# Side-chain chemistry at an antibody interface with a Cystobacterineae carrier domain-containing protein

A largely helical surface that mixes acidic, basic and nonpolar side chains poses a chemical problem: a binder must cover the nonpolar groups while compensating the nearby charges for the water they lose. The site considered here, on a carrier domain-containing protein from Cystobacterineae, is such a surface, and the binder is an antibody Fv. All structures and binding outcomes are computational estimates, and none has been measured.

Target sequence: MPDAQELESYIRRKFAENVGLTESELFAEDLTLAALITRSERMTNSVDLMEAFARTSNGLRKDFGLRVRLPALSLDTPVSKVLAVFMGEVTNPERKSA

Starting Fv: VH: QVQLQESGPGLVKPSETLSLTCTVSGFSVSSYDTHWVRQAPGKGLEWLGVIFSDEATIYNTPFTSRLTISVDTSKNQFSLKLSSVTAADTAVYYCARAVKRVFDHWGQGTLVTVSS VL: EIVLTQSPDFQSVTPKEKVTITCRASQSVSNYLHWYQQKPDQSPKLLIKHASTLESGIPSRFSGSGSGTDFTLTINSLEAEDAATYYCQQTNDFPLTFGQGTKLEIK

Modelled complex:
């Protein structure tokens, strides 16, 4: 069972991979979701972003059995808040994948 | 020949879980996205959610807390579970194969009635 | 959520006539707009993808046009087997949404 630090590192890495940026590009500048869409060569619109969220959640389910259901997030949300939402979901004891 | 076939109980009691399978043939589940759509009697089409070829899922907002879409790759089968059903969930349920969100093949549909 | 509004809801049409069905999106969907045909007691069938691309095996009397918010499905010489309900669908944004449908009947 990974601890919170291991889960945070995992989420940072997987989200960066899924949006096509480095962790430094995302988190050191604390990009908004709108800014990361502009920065990434993989991203065209919010559909691509929603797919990246879904793939990050799927990694948590496949690797740790954790099921994450994210709320709607506006494009002005900074990635630090996105990470906080993921961390809130994965530390909730009622979130287990079947 | 691409085929999708929905199956499951036709009658489900209120508050219980609706459980359906979609058995596919003629394509690999790992190569395409699969969507679920429903149609209440005499009504239009309502998108429920998608499972991508890598098993990631997105659900339509009203269903986020009640809906689970999954896949069993060894059986070439998708599953839909909808918990806490009411009469409003009575519909024909479809699975559909997608290429870049265009639904090029649909199953025949299965009617699920939610009734006491 | 993007709302698609079709016009008309219902149309009774004489064979060999031209039929036009419109779909209006509440915000731009670029060309991510598709058309499906659903005959009674059948599942939907893809007709047109990406606003104007005819799906393989669909008769050439069907065509689609438009981009952004205003789209049209045209049937250029209606045949009896075209009696069905027609749906537009957008895939520009999640959740994916359908228009309310246009039912065509043959006089």
């Amino acid at each position: 069972m990974p601890d919170a630090q291991e889960l945070e590192s995992y989420i940072r890495r997987k989200f960066a991979e899924n949006v096509g940026l480095t962790e430094s590009e995302l988190f050191a500048e604390d990009l908004t979701l709108a800014a990361l869409i502009t920065r990434s060569e993989r991203m065209t619109n919010s559909v691509d972003l929603m797919e990246a969220f879904a793939r990050t959640s799927n990694g948590l389910r496949k690797d740790f059995g954790l099921r994450v259901r994210l709320p709607a997030l506006s494009l002005d949300t900074p990635v630090s808040k996105v990470l906080a939402v993921f961390m809130g979901e994965v530390t909730n004891p009622e979130r287990k994948s079947a | 020949q691409v085929q999708l076939q929905e199956s499951g109980p036709g009658l489900v009691k209120p508050s219980e879980t609706l459980s359906l399978t979609c058995t596919v043939s003629g394509f690999s589940v790992s190569s395409y996205d699969t969507h679920w759509v429903r149609q209440a009697p005499g009504k239009g089409l309502e998108w429920l959610g998608v499972i991508f070829s890598d098993e990631a899922t997105i659900y339509n907002t009203p269903f986020t807390s009640r809906l689970t879409i999954s896949v069993d790759t060894s059986k070439n089968q998708f599953s839909l579970k909808l918990s806490s059903v009411t009469a409003a969930d009575t519909a024909v349920y479809y699975c559909a194969r997608a290429v870049k969100r265009v639904f090029d093949h649909w199953g025949q549909g299965t009617l699920v009635t939610v009734s006491s | 959520e993007i709302v698609l509004t079709q016009s008309p809801d219902f149309q009774s049409v004489t064979p060999k006539e031209k039929v036009t069905i419109t779909c209006r999106a509440s915000q731009s969907v670029s060309n991510y707009l598709h058309w499906y045909q659903q005959k009674p007691d059948q599942s939907p069938k893809l007709l047109i993808k990406h606003a104007s691309t005819l799906e393989s095996g669909i008769p050439s009397r069907f065509s689609g046009s438009g981009s952004g918010t205003d789209f049209t499905l045209t049937i250029n010489s209606l045949e009896a087997e075209d009696a069905a309900t027609y749906y537009c669908q957008q895939t520009n944004d999640f959740p994916l949404t359908f228009g309310q449908g246009t039912k065509l009947e043959i006089k």

Numbering runs sequentially along each chain. Antibody residues are marked heavy or light, and unmarked residues belong to the target. Each variant is compared with the current lead, initially the starting Fv.

## Glutamine in place of heavy Ala56

With this glutamine installed, the Fv is predicted to be an inferior binder. The alanine, in CDR-H2, rests against Ala54, Arg55 and Asn58. The variant cannot be placed reliably, so crowding by the longer side chain is only an inference.

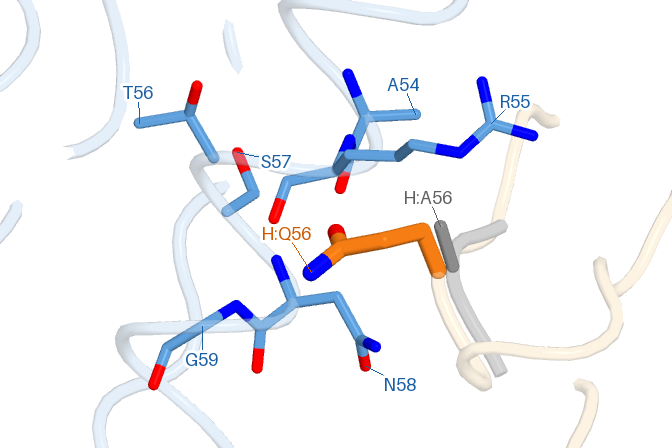
Glutamine (orange) in place of heavy Ala56 (gray), overlaid on the earlier pose, with target residues Ala54 to Gly59 in blue. The close-ups each come from a single predicted structure, whose polar contacts are dashed; the discussion ignores those that don't recur across predictions.

## Glutamine in place of heavy Glu55

Relative to the current lead, this variant is expected to bind worse. The CDR-H2 glutamate forms a salt bridge with Arg61, which a neutral amide cannot reproduce. That may explain the decline, although the variant's binding geometry is uncertain.

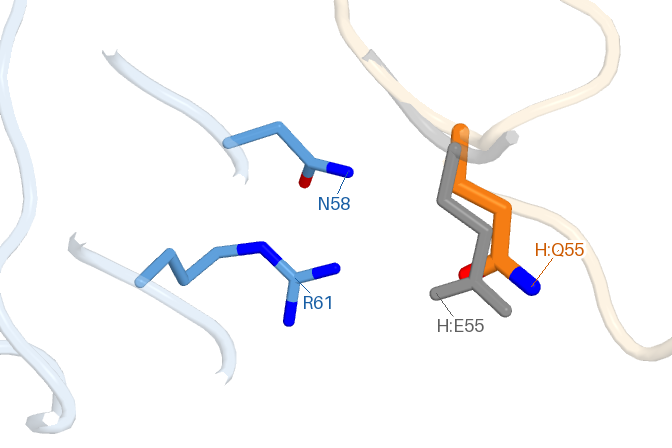
Glutamine in place of heavy Glu55, with target Asn58 and Arg61.

## Leucine in place of light Asn92

This mutation merits a look because it impairs predicted binding. The CDR-L3 asparagine only grazes Asn45 and Val47, and the variant has no dependable pose, so the contacts leave the loss unexplained.

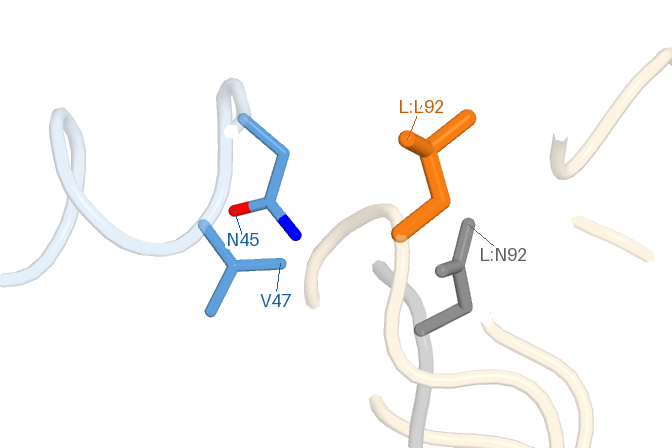
Leucine in place of light Asn92, with target Asn45 and Val47.

## Tyrosine in place of heavy Phe52, arginine in place of light Tyr32

For this pair, modelling returns improved binding. Heavy Tyr52 retains the ring's contact with Glu51 and adds a hydrogen bond to it. In CDR-L1, light Arg32 brushes Asn45, whereas the old tyrosine has no consistent partner. Heavy Glu55 also settles against Lys62. Neither mutation can be credited alone, and both pass into the current lead.

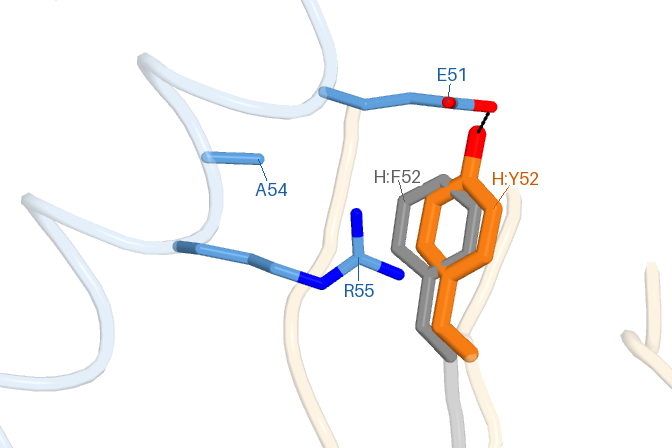
Tyrosine in place of heavy Phe52, with target Glu51, Ala54 and Arg55.

## Tyrosine in place of heavy Arg101

If this tyrosine is introduced into CDR-H3, the computed verdict is a large improvement. Like the arginine, it lies against Val47, but it meets Glu51 with a hydrogen bond instead of a salt bridge. Heavy Lys100 now pairs with Asp48, and heavy Tyr52 leans on Arg55 while giving up its hydrogen bond to Glu51. Heavy Glu55 releases Arg61 and Lys62, and heavy Asp33 comes near the like-charged Glu51.

A ring with a polar tip plausibly suits this boundary between nonpolar and acidic surface well enough to outweigh those costs. The variant becomes the current lead.

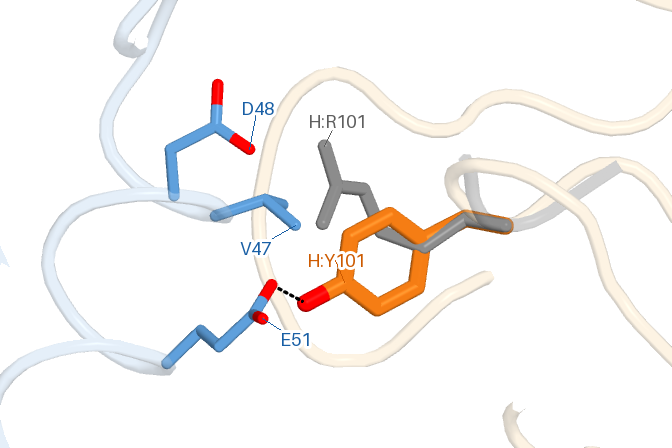
Tyrosine in place of heavy Arg101, with the old binder overlaid on the new pose beside target Val47, Asp48 and Glu51.

## Glycine in place of light Asn92

The predicted effect of this mutation on binding is null, and it is not retained. The asparagine's hydrogen bond to Asn45, present in the current lead, disappears, while the backbone hydrogen bond to Ser46 survives. The side chain seems dispensable, although the leucine result suggests that not every replacement fits.

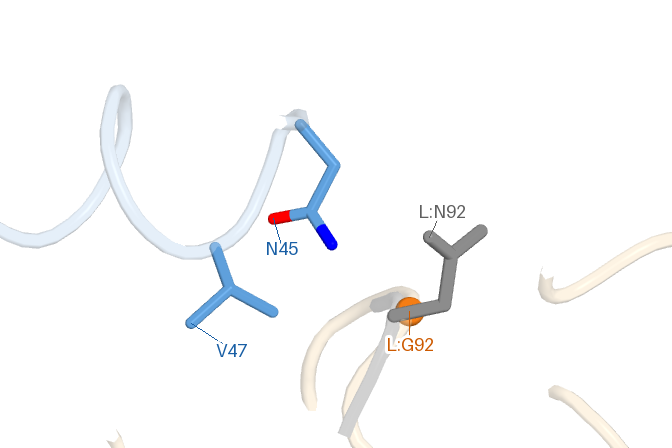
Glycine in place of light Asn92, with target Asn45 and Val47.

## Glutamate in place of heavy Tyr52

Carrying this glutamate, the Fv is modelled as a far inferior binder. Ring packing against Glu51 and Arg55 gives way to a marginal contact with Ala54. The pose shifts, and heavy Asp54 loses Arg55. Both the missing ring and repulsion from Glu51 may contribute.

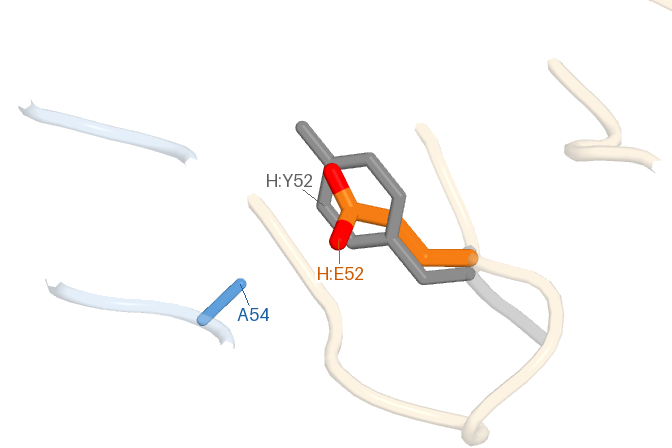
Glutamate in place of heavy Tyr52, with the old binder overlaid on the new pose beside target Ala54.

## Tyrosine in place of light Phe94

Against the current lead, this variant is expected to bind about equally, and it is set aside. The CDR-L3 ring stays on Met50 but exchanges Val47 packing for a backbone hydrogen bond to Ser46. Among other adjustments, heavy Glu55 regains Arg61 while heavy Lys100 loses Asp48, so gains and losses may cancel.

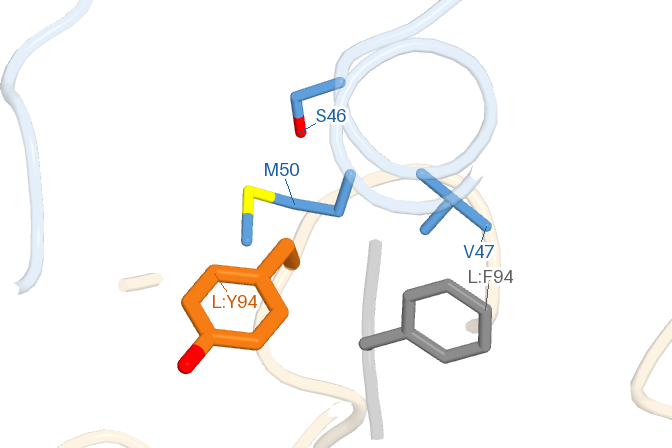
Tyrosine in place of light Phe94, with target Ser46, Val47 and Met50.

## Glycine in place of heavy Glu55

This mutation is of interest because it leaves predicted binding essentially unmoved. The glutamate no longer bridges to Arg61 and merely skims Asn58, as does glycine. That may be why its charge now seems expendable, in contrast to the earlier glutamine result. The current lead stands.

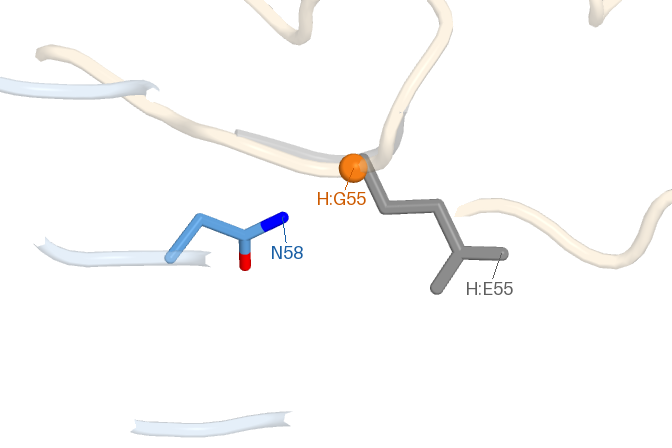
Glycine in place of heavy Glu55, with target Asn58.

## Glutamate in place of heavy Ile58

The modelled result for this mutation is impaired binding. The CDR-H2 isoleucine covers Met50 and Ala54, which glutamate scarcely reaches, and heavy Lys100 loses its bridge to Asp48. A carboxylate is probably a poor match for this nonpolar patch, despite new polar contacts elsewhere.

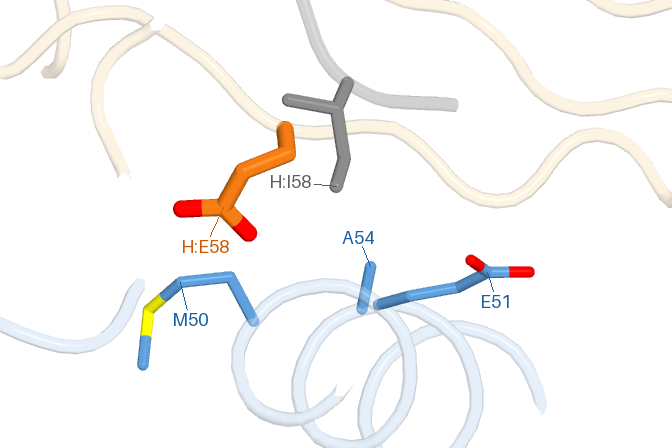
Glutamate in place of heavy Ile58, with target Met50, Glu51 and Ala54.

## Glutamate in place of heavy Asp54

If this CDR-H2 acid is lengthened, the predicted verdict for binding is impairment. Aspartate packs against Arg55, forms a salt bridge with it and makes a backbone hydrogen bond to Asn58. Glutamate instead engages Asn58 and Arg61 in a shifted pose, suggesting that reach matters as well as charge.

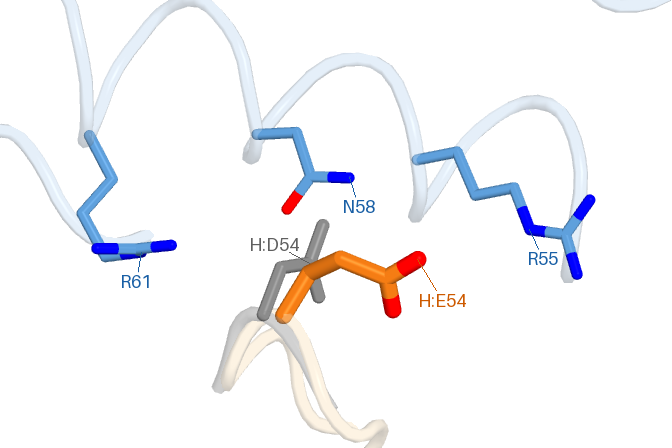
Glutamate in place of heavy Asp54, with the old binder overlaid on the new pose beside target Arg55, Asn58 and Arg61.

## Serine in place of heavy Ala56

With serine installed, the Fv is computed to be a poorer binder. Both residues nestle against Ala54, Arg55 and Asn58, so the contacts offer no explanation. As with glutamine, a larger and more polar group may be unwelcome here.

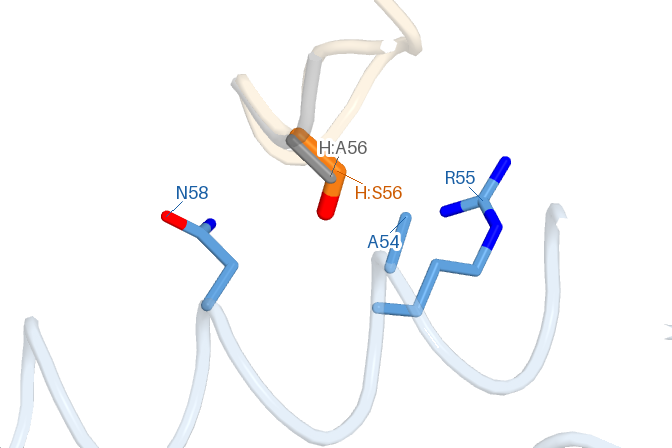
Serine in place of heavy Ala56, with target Ala54, Arg55 and Asn58.

## Aspartate in place of heavy Tyr52, valine in place of heavy Ile58

Relative to the current lead, this double variant is predicted to bind far worse. Aspartate abandons Glu51 and Arg55 and only grazes Ala54, while valine keeps Met50 but trades Ala54 for Leu70. The Fv shifts, separating heavy Asp54 and heavy Ala56 from Arg55. This echoes the earlier acid at heavy position 52, but the mutations' effects cannot be separated.

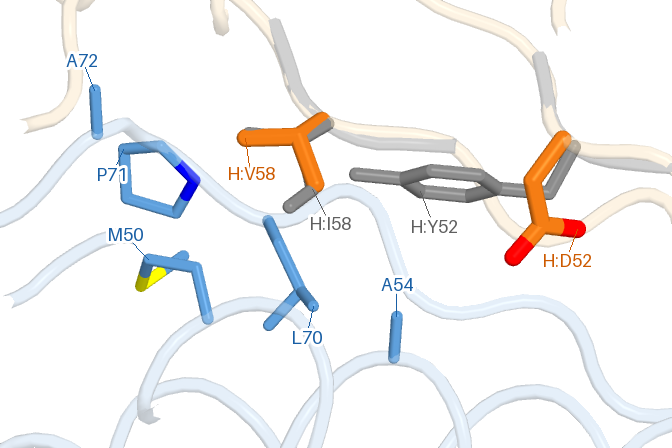
Aspartate in place of heavy Tyr52 and valine in place of heavy Ile58, with the old binder overlaid on the new pose beside target Met50, Ala54 and Leu70.

## Isoleucine in place of heavy Asp54

This mutation deserves attention because it severely impairs predicted binding. Isoleucine finds no lasting contact to replace those with Arg55 and Asn58, and the Fv adopts a different pose. Together with the glutamate variant, this suggests that the aspartate helps position the antibody.

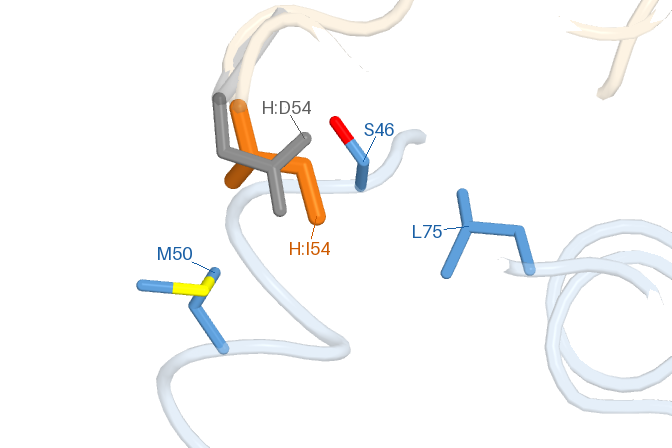
Isoleucine in place of heavy Asp54, with the old binder overlaid on the new pose and target Ser46, Met50 and Leu75 drawn.

## Aspartate in place of heavy Ser53

For this CDR-H2 mutation, modelling indicates improved binding. Serine hardly meets Arg55, whereas aspartate forms a salt bridge with it, probably reinforcing the one from neighbouring heavy Asp54. The mutation joins the current lead.

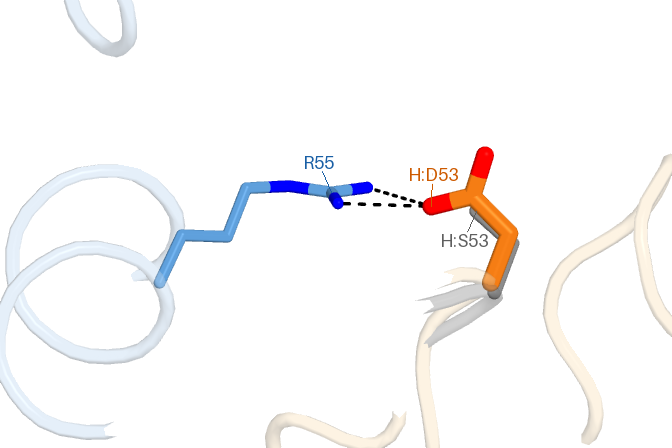
Aspartate in place of heavy Ser53, with target Arg55.

## Glycine in place of heavy Glu55, phenylalanine in place of heavy Ala56

If both are introduced, the computed verdict is a large impairment, and no trustworthy pose emerges. The glutamate only brushes Asn58 and Lys62, and glycine alone is tolerated in the preceding lead. Suspicion therefore falls on the phenyl ring, which may not fit where alanine meets Ala54, Arg55 and Asn58.

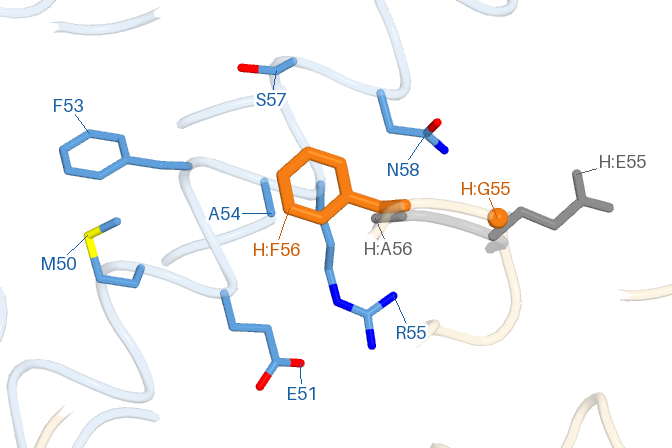
Glycine in place of heavy Glu55 and phenylalanine in place of heavy Ala56, overlaid on the earlier pose near target Ala54, Arg55 and Asn58.

## Glycine in place of heavy Glu55, asparagine in place of light Asp93

The predicted effect of this pair on binding is neutral, and neither is kept. Glycine remains at the fringe of Asn58, and heavy Asp33 gains a salt bridge with Arg55. The CDR-L3 asparagine preserves the aspartate's hydrogen bond to Ser46, which apparently needs no charge.

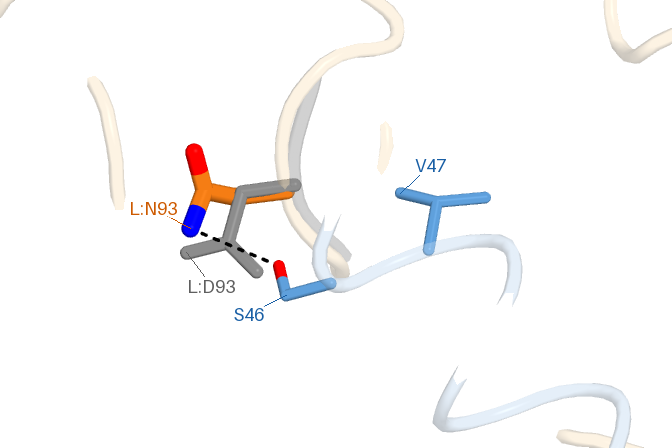
Asparagine in place of light Asp93, with target Ser46 and Val47.

## The final design and the preferences of the site

The best design overall carries tyrosine in place of heavy Phe52, aspartate in place of heavy Ser53, tyrosine in place of heavy Arg101 and arginine in place of light Tyr32. Its interface is confidently modelled, and it is predicted to bind far better than the starting Fv.

Final Fv: VH: QVQLQESGPGLVKPSETLSLTCTVSGFSVSSYDTHWVRQAPGKGLEWLGVIYDDEATIYNTPFTSRLTISVDTSKNQFSLKLSSVTAADTAVYYCARAVKYVFDHWGQGTLVTVSS VL: EIVLTQSPDFQSVTPKEKVTITCRASQSVSNRLHWYQQKPDQSPKLLIKHASTLESGIPSRFSGSGSGTDFTLTINSLEAEDAATYYCQQTNDFPLTFGQGTKLEIK

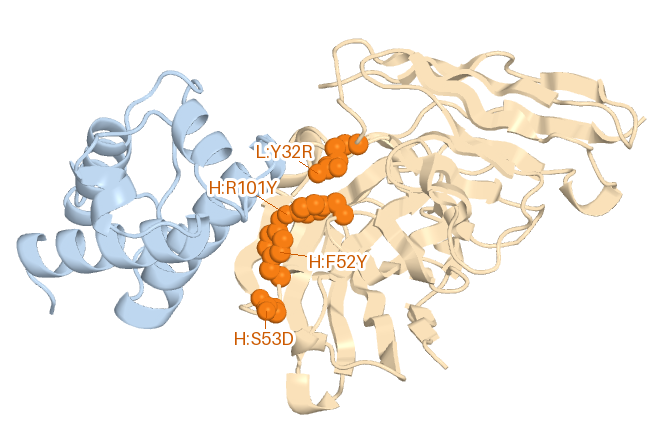
The final complex, with the target pale blue, the binder pale orange and the side chains that differ from the start as orange spheres.

The predictions favor a CDR-H2 organized around Arg55: an aromatic ring at heavy 52, aspartates at heavy 53 and 54, a small alanine at heavy 56, and a nonpolar side chain at heavy 58 over Met50 and Ala54. At heavy 101 they prefer tyrosine to arginine for spanning Val47 and Glu51, with heavy Lys100 alongside to meet Asp48. The light chain supplies a ring at 94 against Met50 and a polar rim, in which light Arg32 meets Thr44 and CDR-L3 hydrogen-bonds to Asn45 and Ser46.

In the later leads, heavy 55 and light 92 to 94 tolerate the replacements examined. The predictions disfavor acids at heavy 52 or 58, a longer or nonpolar residue at heavy 54, enlargement of heavy 56, leucine at light 92, and neutralizing heavy Glu55 while it still pairs with Arg61.